# Nanobody replacements against a Bacteroides DUF4469 protein

The target is a DUF4469 domain-containing protein from Bacteroides.

Target sequence: MIEIRKIEEVWGGVDIPEITGIYDPLSGLRDGTITSQAPIVVSGYNLNRYALENIRLCLVTHAKPEQVIDIRLVYRYSEGKVVVALPELKPGEYRPAVILKGDEKKVYVLPMRWVVRGRWRR

Starting nanobody, numbered sequentially rather than by an antibody scheme: EVQLVESGGGLVQPGGSLRLSCAASGFTVSSYGMSWVRQAPGKGLEWIGRIDTGGTTWYNPSLKSLVTISRDNSKNTLYLQMNSLRAEDTATYYCARDDTDEWFLKYWGQGTTVTVSS

Backbone model:
Amino acid sequence: MIEIRKIEEVWGGVDIPEITGIYDPLSGLRDGTITSQAPIVVSGYNLNRYALENIRLCLVTHAKPEQVIDIRLVYRYSEGKVVVALPELKPGEYRPAVILKGDEKKVYVLPMRWVVRGRWRR
Amino acid sequence: EVQLVESGGGLVQPGGSLRLSCAASGFTVSSYGMSWVRQAPGKGLEWIGRIDTGGTTWYNPSLKSLVTISRDNSKNTLYLQMNSLRAEDTATYYCARDDTDEWFLKYWGQGTTVTVSS
């Protein structure tokens, strides 16, 4: 019974995290391509708005039924840059999201769509 | 000129072990984040792990129990130790160095091929 919510609904849109770019080191792409079980580099503003110990970083599948997939390995967590290792991901579309500890029925998605491709794009 | 040259690949039986080397020139290996990446035939790139400038290692969770990344600063060389090898570990193995920006893998070696076959 998980409620998918927009990140803006947390504080009426004040000082919310905003992603401005993503870099996939393995593909070299910045177009939203991500690689299963590999790092991604996320750029933005207010990315560390929530203390890391108070949140769960996650991805939400685009396909129904939505599945929440935790991101457990964090290399860097700063206001302008977050670097994480992705878990195992099947091909498909994903939305970055956060869950606030203490209110774990609500999943706050950011307005990004990231793609794991079924075969390596040249 | 930055160069990375992998070596140590070859034919190994399932269950075997292998240590790959990545000899670096044109820079000091401990001054940059270094990664190992592999590509199985007909497949996409798979990240194996990374060692940062401070010596902390990070691994692909599915490979963590099978691999160890280290370096020898006196030889300016990065290593990948692989144990309990399986047929699915057959791949070309690359080392890569960050650009001046962390995590942006700019320089890659030509790779060394490992074949796991009985």
């Amino acid at each position: 019974m998980i409620e998918i919510r927009k990140i803006e609904e947390v504080w009426g849109g004040v000082d919310i995290p905003e992603i401005t770019g993503i870099y996939d080191p393995l593909s070299g792409l910045r177009d939203g391509t991500i690689t299963s079980q590999a790092p991604i580099v996320v750029s933005g503003y207010n990315l560390n708005r929530y203390a890391l110990e108070n949140i769960r970083l996650c991805l939400v599948t685009h396909a129904k039924p939505e599945q929440v997939i935790d991101i457990r390995l964090v290399y860097r967590y700063s206001e302008g840059k977050v670097v994480v290792a992705l878990p195992e991901l099947k091909p498909g579309e994903y939305r970055p999201a956060v869950i606030l500890k203490g209110d774990e029925k609500k999943v706050y998605v950011l307005p990004m769509r990231w793609v794991v491709r079924g075969r390596w794009r040249r | 000129e930055v160069q990375l040259v992998e070596s140590g690949g070859g034919l190994v039986q399932p269950g075997g072990s292998l240590r790959l080397s990545c000899a670096a020139s044109g820079f000091t290996v401990s001054s940059y984040g270094m990664s190992w990446v592999r590509q199985a035939p007909g497949k996409g790139l798979e990240w194996i792990g990374r060692i940062d400038t401070g010596g902390t290692t990070w691994y692909n969770p599915s490979l963590k129990s099978l691999v160890t990344i280290s370096r020898d600063n006196s030889k300016n060389t990065l290593y990948l130790q692989m144990n309990s090898l399986r047929a699915e570990d057959t791949a070309t193995y690359y080392c890569a160095r960050d650009d001046t920006d962390e995590w942006f893998l700019k320089y890659w070696g030509q790779g060394t091929t490992v074949t796991v076959s009985s």

None of these binders has been made or assayed; all structures and outcomes are predictions.

## The hydrophobic stretch of CDR3

The first variant changes the binder's tyrosine 59 to tryptophan in CDR2 and phenylalanine 104 to histidine in CDR3. It ranks lower than the starting design, which stays the reference, meaning the best design so far. Position 59 still only grazes target Leu73 and Tyr75, and His104 lies against target Tyr23 as Phe104 does. The more polar ring may suit that spot less, but neither replacement is isolated.

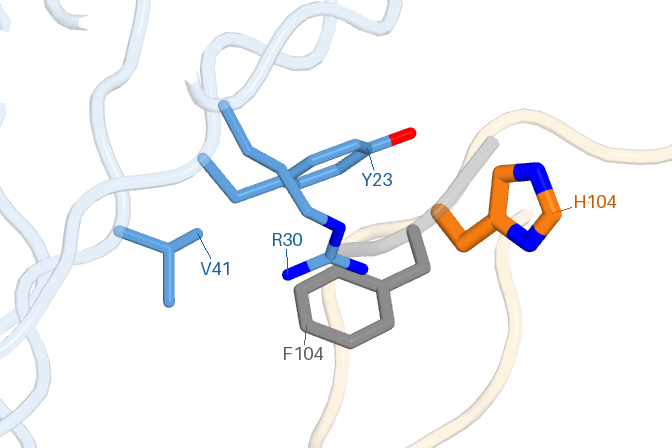
Phenylalanine 104 to histidine, with the old side chain in gray, the new one in orange, and target Tyr23, Arg30 and Val41 in blue. Each close-up shows one of several predicted models, with close polar atoms joined by dashes; the description keeps to bonds found in a majority of the models.

Changing tryptophan 103 to phenylalanine makes the modelled interaction much weaker. Trp103 covers Pro39, Val41, Tyr75 and Val83 on the target's strands. The smaller ring gives up Val41 and Tyr75 while picking up target Pro25, and binder Glu102 comes against target Lys81. The patch seems to need the full breadth of an indole.

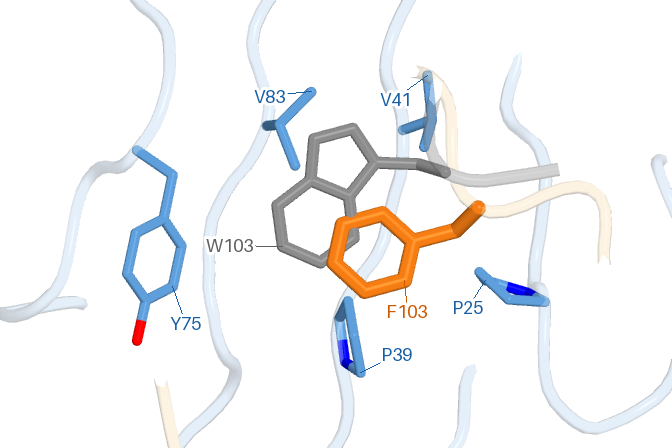
Tryptophan 103 to phenylalanine, with target Pro25, Pro39, Val41, Tyr75 and Val83.

A variant combining phenylalanine 104 to tryptophan with leucine 105 to valine ranks far lower. In the reference these positions rest on target Tyr23 and Pro25, respectively. The variant cannot be placed reliably on the target, so there are no new contacts to explain the drop.

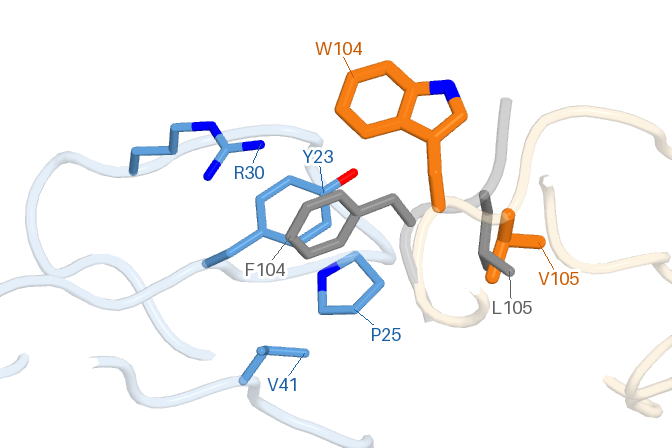
Phenylalanine 104 to tryptophan and leucine 105 to valine, with target Tyr23, Pro25, Arg30 and Val41.

Together, tyrosine 59 to phenylalanine and leucine 105 to asparagine are expected to hurt. Position 59 stays peripheral. Asn105 leaves target Pro25 to lie against target Tyr23 and hydrogen-bond with it, while binder Phe104 moves from Tyr23 to target Pro25 and Pro39. Binder Glu102 gains a salt bridge to target Arg30, yet the added polar contacts apparently do not repay the rearranged packing.

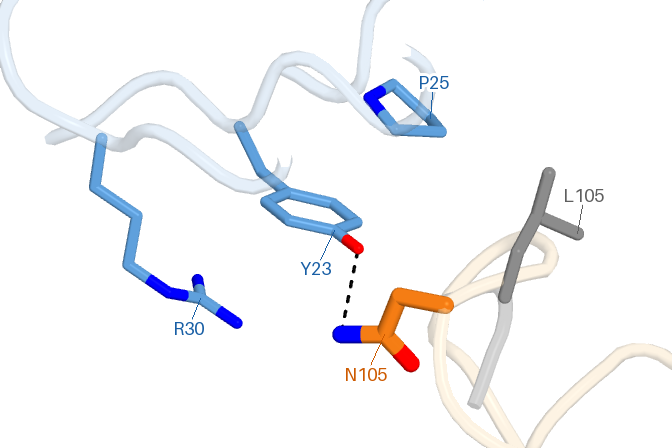
Leucine 105 to asparagine, with target Tyr23, Pro25 and Arg30.

With leucine 105 to aspartate alone, the nanobody is expected to be a much weaker binder. Asp105 also trades target Pro25 for a hydrogen bond to Tyr23. The pose shifts, bringing binder Trp103 and Phe104 onto Pro25 and taking Phe104 off Tyr23. A nonpolar side chain at 105 probably helps hold CDR3 in register.

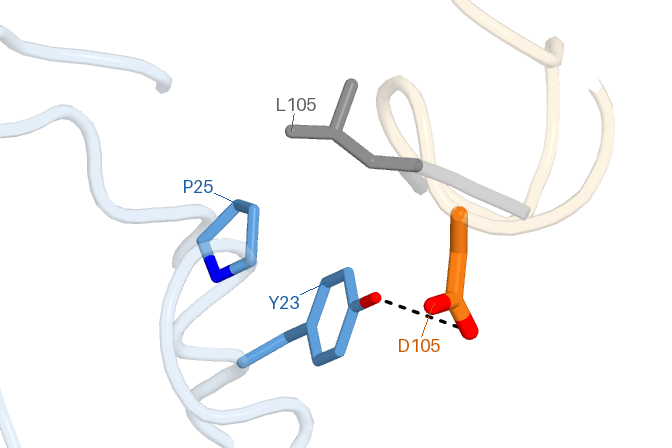
Leucine 105 to aspartate, beside target Tyr23 and Pro25.

## CDR2 and CDR3 around the target's tyrosines

Pairing tryptophan 58 to isoleucine in CDR2 with phenylalanine 104 to valine leaves the ranking about the same, and the reference is kept. Ile58 still meets target Tyr75, and Val104 still meets target Tyr23. Neither tyrosine appears to require an aromatic partner at these positions.

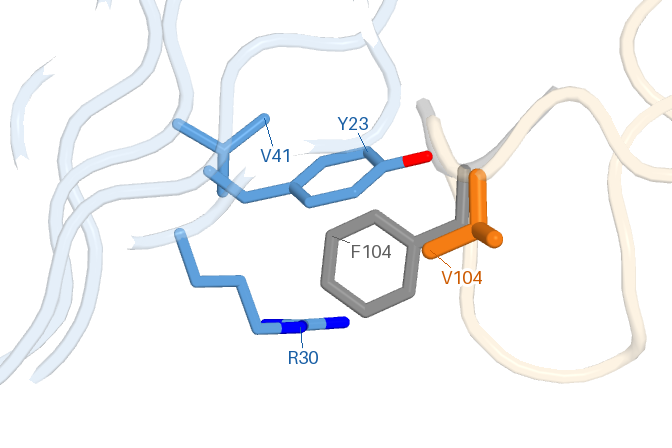
Phenylalanine 104 to valine, with target Tyr23, Arg30 and Val41.

On its own, phenylalanine 104 to tryptophan ranks lower. Either ring sits against target Tyr23, so the contacts do not explain the difference. One possibility is that the indole adds bulk that is hard to accommodate without reaching any new partner.

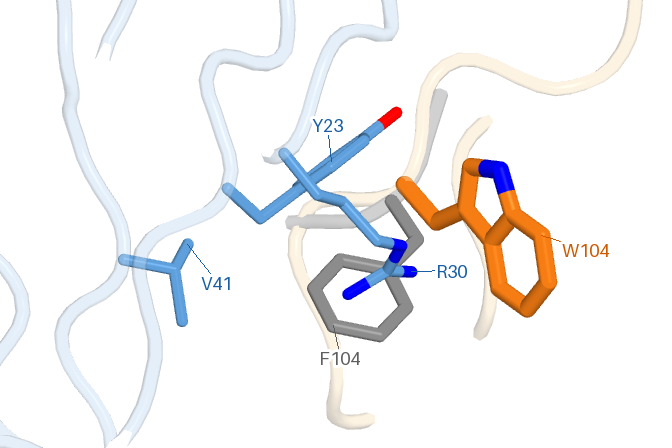
Phenylalanine 104 to tryptophan, with target Tyr23, Arg30 and Val41.

The replacement of leucine 105 to tryptophan weakens the modelled interaction. Trp105 keeps target Pro25 and extends to Leu26 and Pro39, but the binder's framework Trp47 loses its hold on Leu26. The large ring seems to compete for surface the binder already covers, a reminder that one residue's wider reach can cost its neighbours.

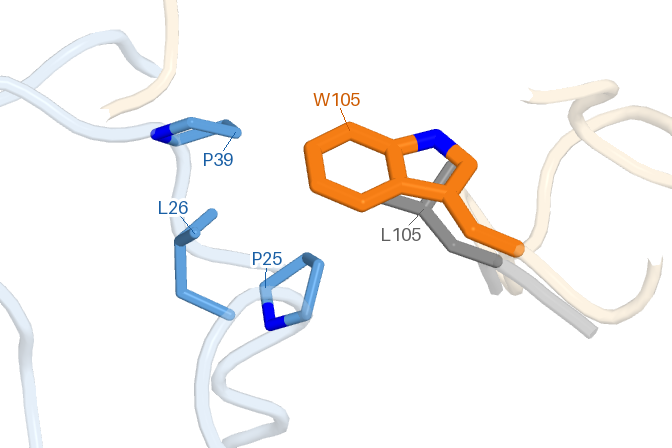
Leucine 105 to tryptophan, among target Pro25, Leu26 and Pro39.

Changing tyrosine 59 to asparagine and tryptophan 103 to leucine is expected to hurt badly. No dependable bound arrangement emerges for this variant. Loss of the indole is the likelier cause, since Tyr59 only brushes the target and phenylalanine at 103 is already very costly, though Asn59 may contribute.

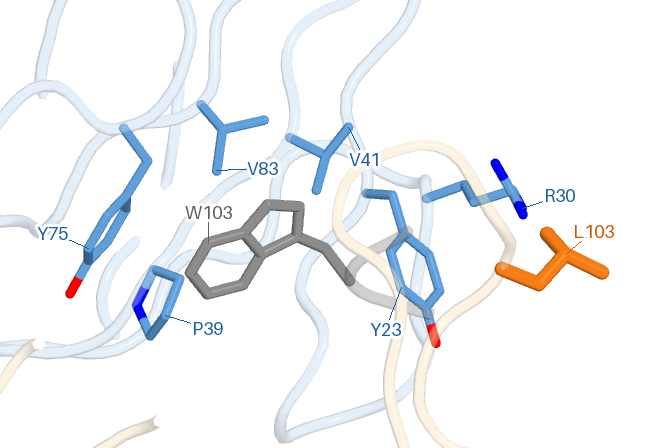
Tryptophan 103 to leucine, overlaid on the reference pose, with target Tyr23, Arg30, Pro39, Val41, Tyr75 and Val83.

A variant carrying only tryptophan 58 to glutamate ranks far lower. Glu58 still lies against target Tyr75, so no lost partner accounts for the result. A plausible reason is the cost of stripping water from a carboxylate beside an aromatic ring, with no salt bridge in return.

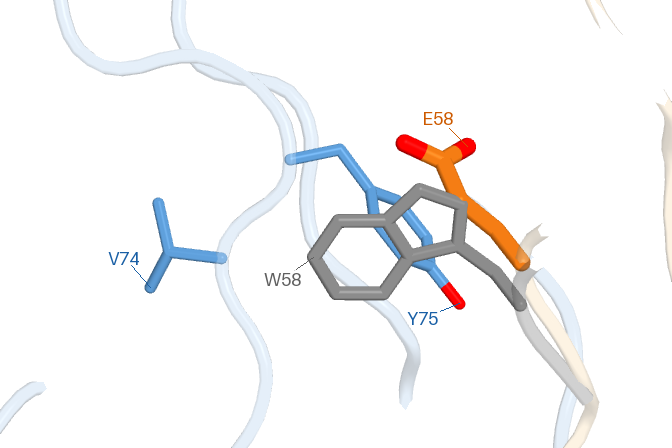
Tryptophan 58 to glutamate, beside target Val74 and Tyr75.

With tryptophan 58 to valine and phenylalanine 104 to isoleucine, the modelled interaction gets stronger, and both replacements enter the reference. Val58 keeps target Tyr75 and Ile104 keeps target Tyr23, while binder Leu45 and Trp108 gain contact with Arg122 at the target's C terminus. Compact, branched side chains may let the nanobody settle better against the tyrosines, but the gain cannot be assigned to either replacement alone.

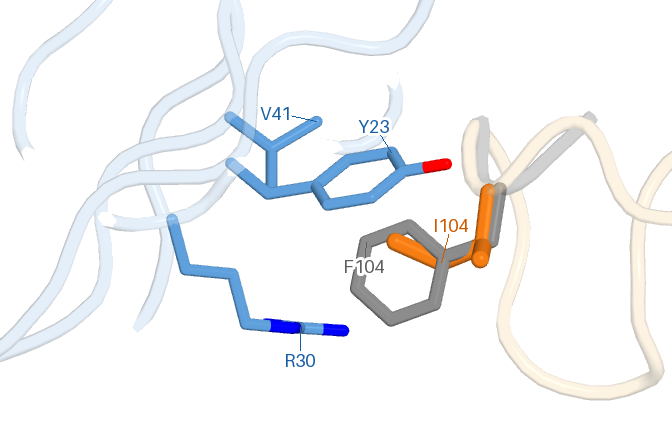
Phenylalanine 104 to isoleucine, with target Tyr23, Arg30 and Val41.

## The target's basic residues and the Pro25 loop

On this reference, valine 58 to asparagine with glutamate 102 to tryptophan is expected to give a much weaker binder. The pair puts a polar amide where Val58 meets target Tyr75 and removes the CDR3 carboxylate that pairs with target Arg76. Either could matter, and the variant's placement is too uncertain to show what happens instead.

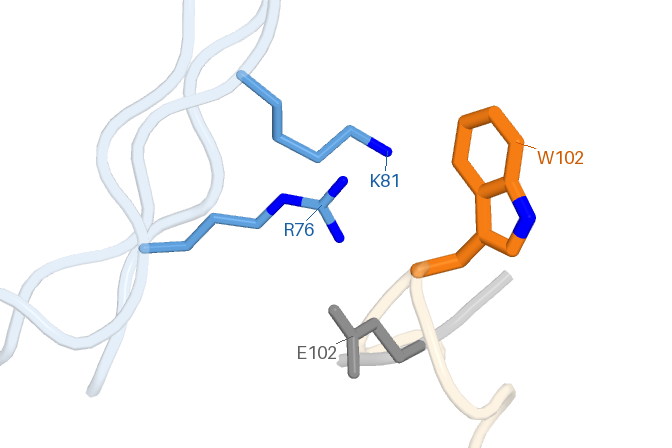
Glutamate 102 to tryptophan, with target Arg76 and Lys81.

Changing leucine 105 to isoleucine is expected to help, and this variant becomes the reference. Ile105 retains target Pro25 and adds a backbone hydrogen bond to target Tyr23, while binder Glu102 gains a backbone hydrogen bond to target Lys81. Isoleucine matches leucine in size but branches nearer the main chain, which may favor an extended CDR3 backbone suited to these strand residues.

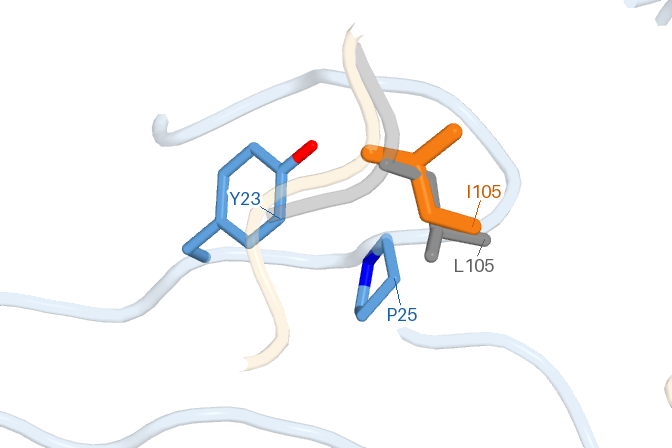
Leucine 105 to isoleucine, beside target Tyr23 and Pro25.

Combining valine 58 to isoleucine with isoleucine 105 to leucine ranks far lower. Packing against target Tyr75 and Pro25 persists, but position 105 loses its backbone hydrogen bond. Binder Trp47 comes off Tyr75, and the salt bridges from binder Asp101 to target Lys81 and binder Glu102 to target Arg76 disappear. Undoing the previous gain probably explains part of the drop, and the larger residue at 58 may also disturb Trp47.

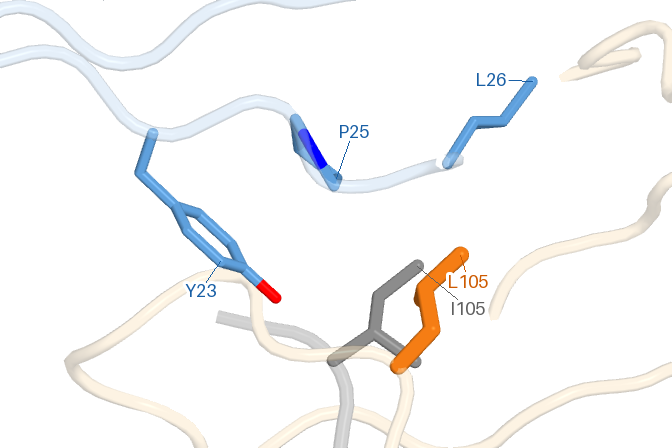
Isoleucine 105 to leucine, with target Tyr23, Pro25 and Leu26.

After isoleucine 105 to glutamate, the modelled interaction gets much weaker. Glu105 finds no lasting partner, binder Val37 loses target Leu26, and target Lys81 loses both its salt bridge to binder Asp101 and its backbone hydrogen bond with Glu102. As with aspartate, a charge facing this nonpolar loop appears to unsettle contacts well beyond its own.

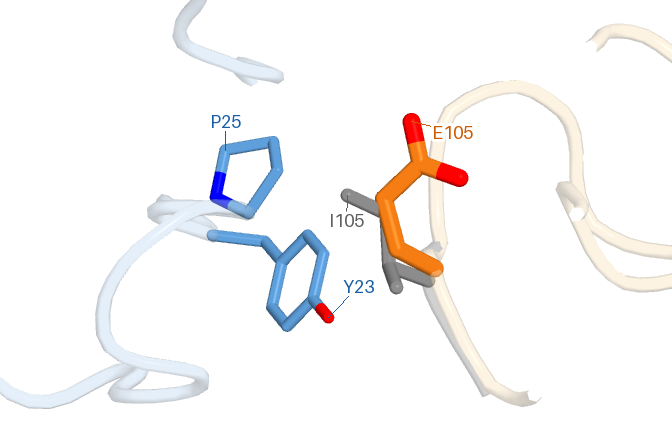
Isoleucine 105 to glutamate, beside target Tyr23 and Pro25.

A variant with glutamate 102 to glycine ranks lower. Gly102 only skims target Val41 and Lys81, without the salt bridge to Arg76 or the backbone hydrogen bond to Lys81, and binder Asp101 loses its salt bridge too. Both the missing charge and glycine's flexibility may loosen this part of CDR3.

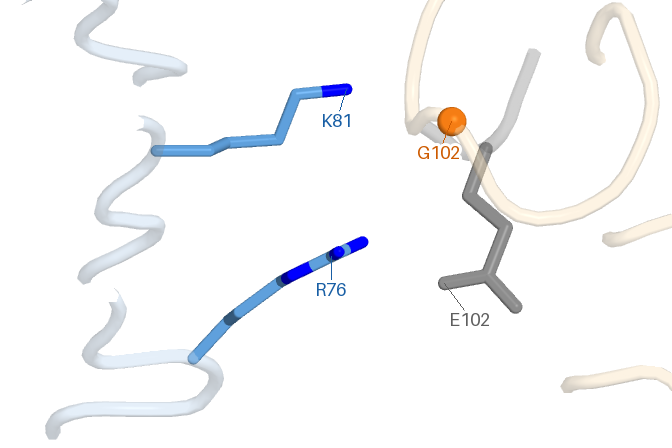
Glutamate 102 to glycine, with target Arg76 and Lys81.

## The whole interface

The best design overall carries tryptophan 58 to valine, phenylalanine 104 to isoleucine and leucine 105 to isoleucine. It ranks far higher than the starting nanobody, and its interface is predicted with confidence.

Final sequence: EVQLVESGGGLVQPGGSLRLSCAASGFTVSSYGMSWVRQAPGKGLEWIGRIDTGGTTVYNPSLKSLVTISRDNSKNTLYLQMNSLRAEDTATYYCARDDTDEWIIKYWGQGTTVTVSS

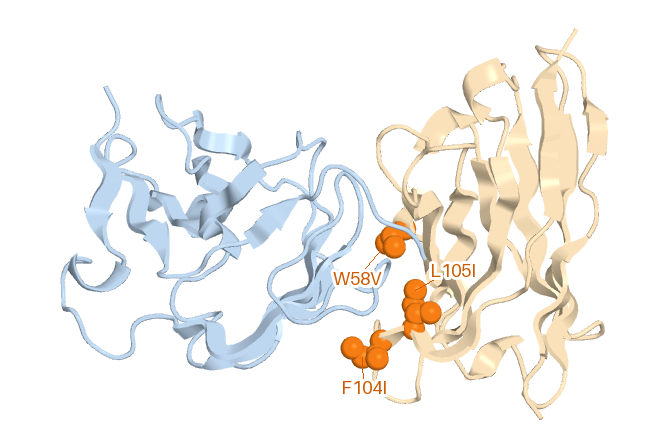
The final complex, with the target in pale blue, the binder in pale orange, and the changed side chains Val58, Ile104 and Ile105 as orange spheres.

The predictions favor a binder built around Trp103, whose indole spans target Pro39, Val41, Tyr75 and Val83. Around it they favor compact, branched hydrophobic residues: Val58 against target Tyr75 and Ile104 against target Tyr23, supported as a pair, and Ile105 against target Pro25 with a backbone hydrogen bond to Tyr23. Negative charge fits where it has a partner, with binder Asp101 facing target Lys81 and Glu102 facing target Arg76.

The binder's framework also takes part, though no variant probes it. Val37, Leu45 and Trp47 gather around target Leu26, and Trp47 also reaches target Ala38, Pro39 and Tyr75. Asn60 hydrogen-bonds to the backbone of target Gln37, and Pro61 rests on target Leu73.

The predictions argue against shrinking the binder's Trp103, placing tryptophan at 104 or 105, putting acidic residues at 58 or 105, and giving up Glu102. Asparagine at 58 or 105 and replacements of Tyr59 show no benefit, though they appear only alongside other changes. Overall, the favored side chains keep the nonpolar packing while leaving neighbouring contacts intact.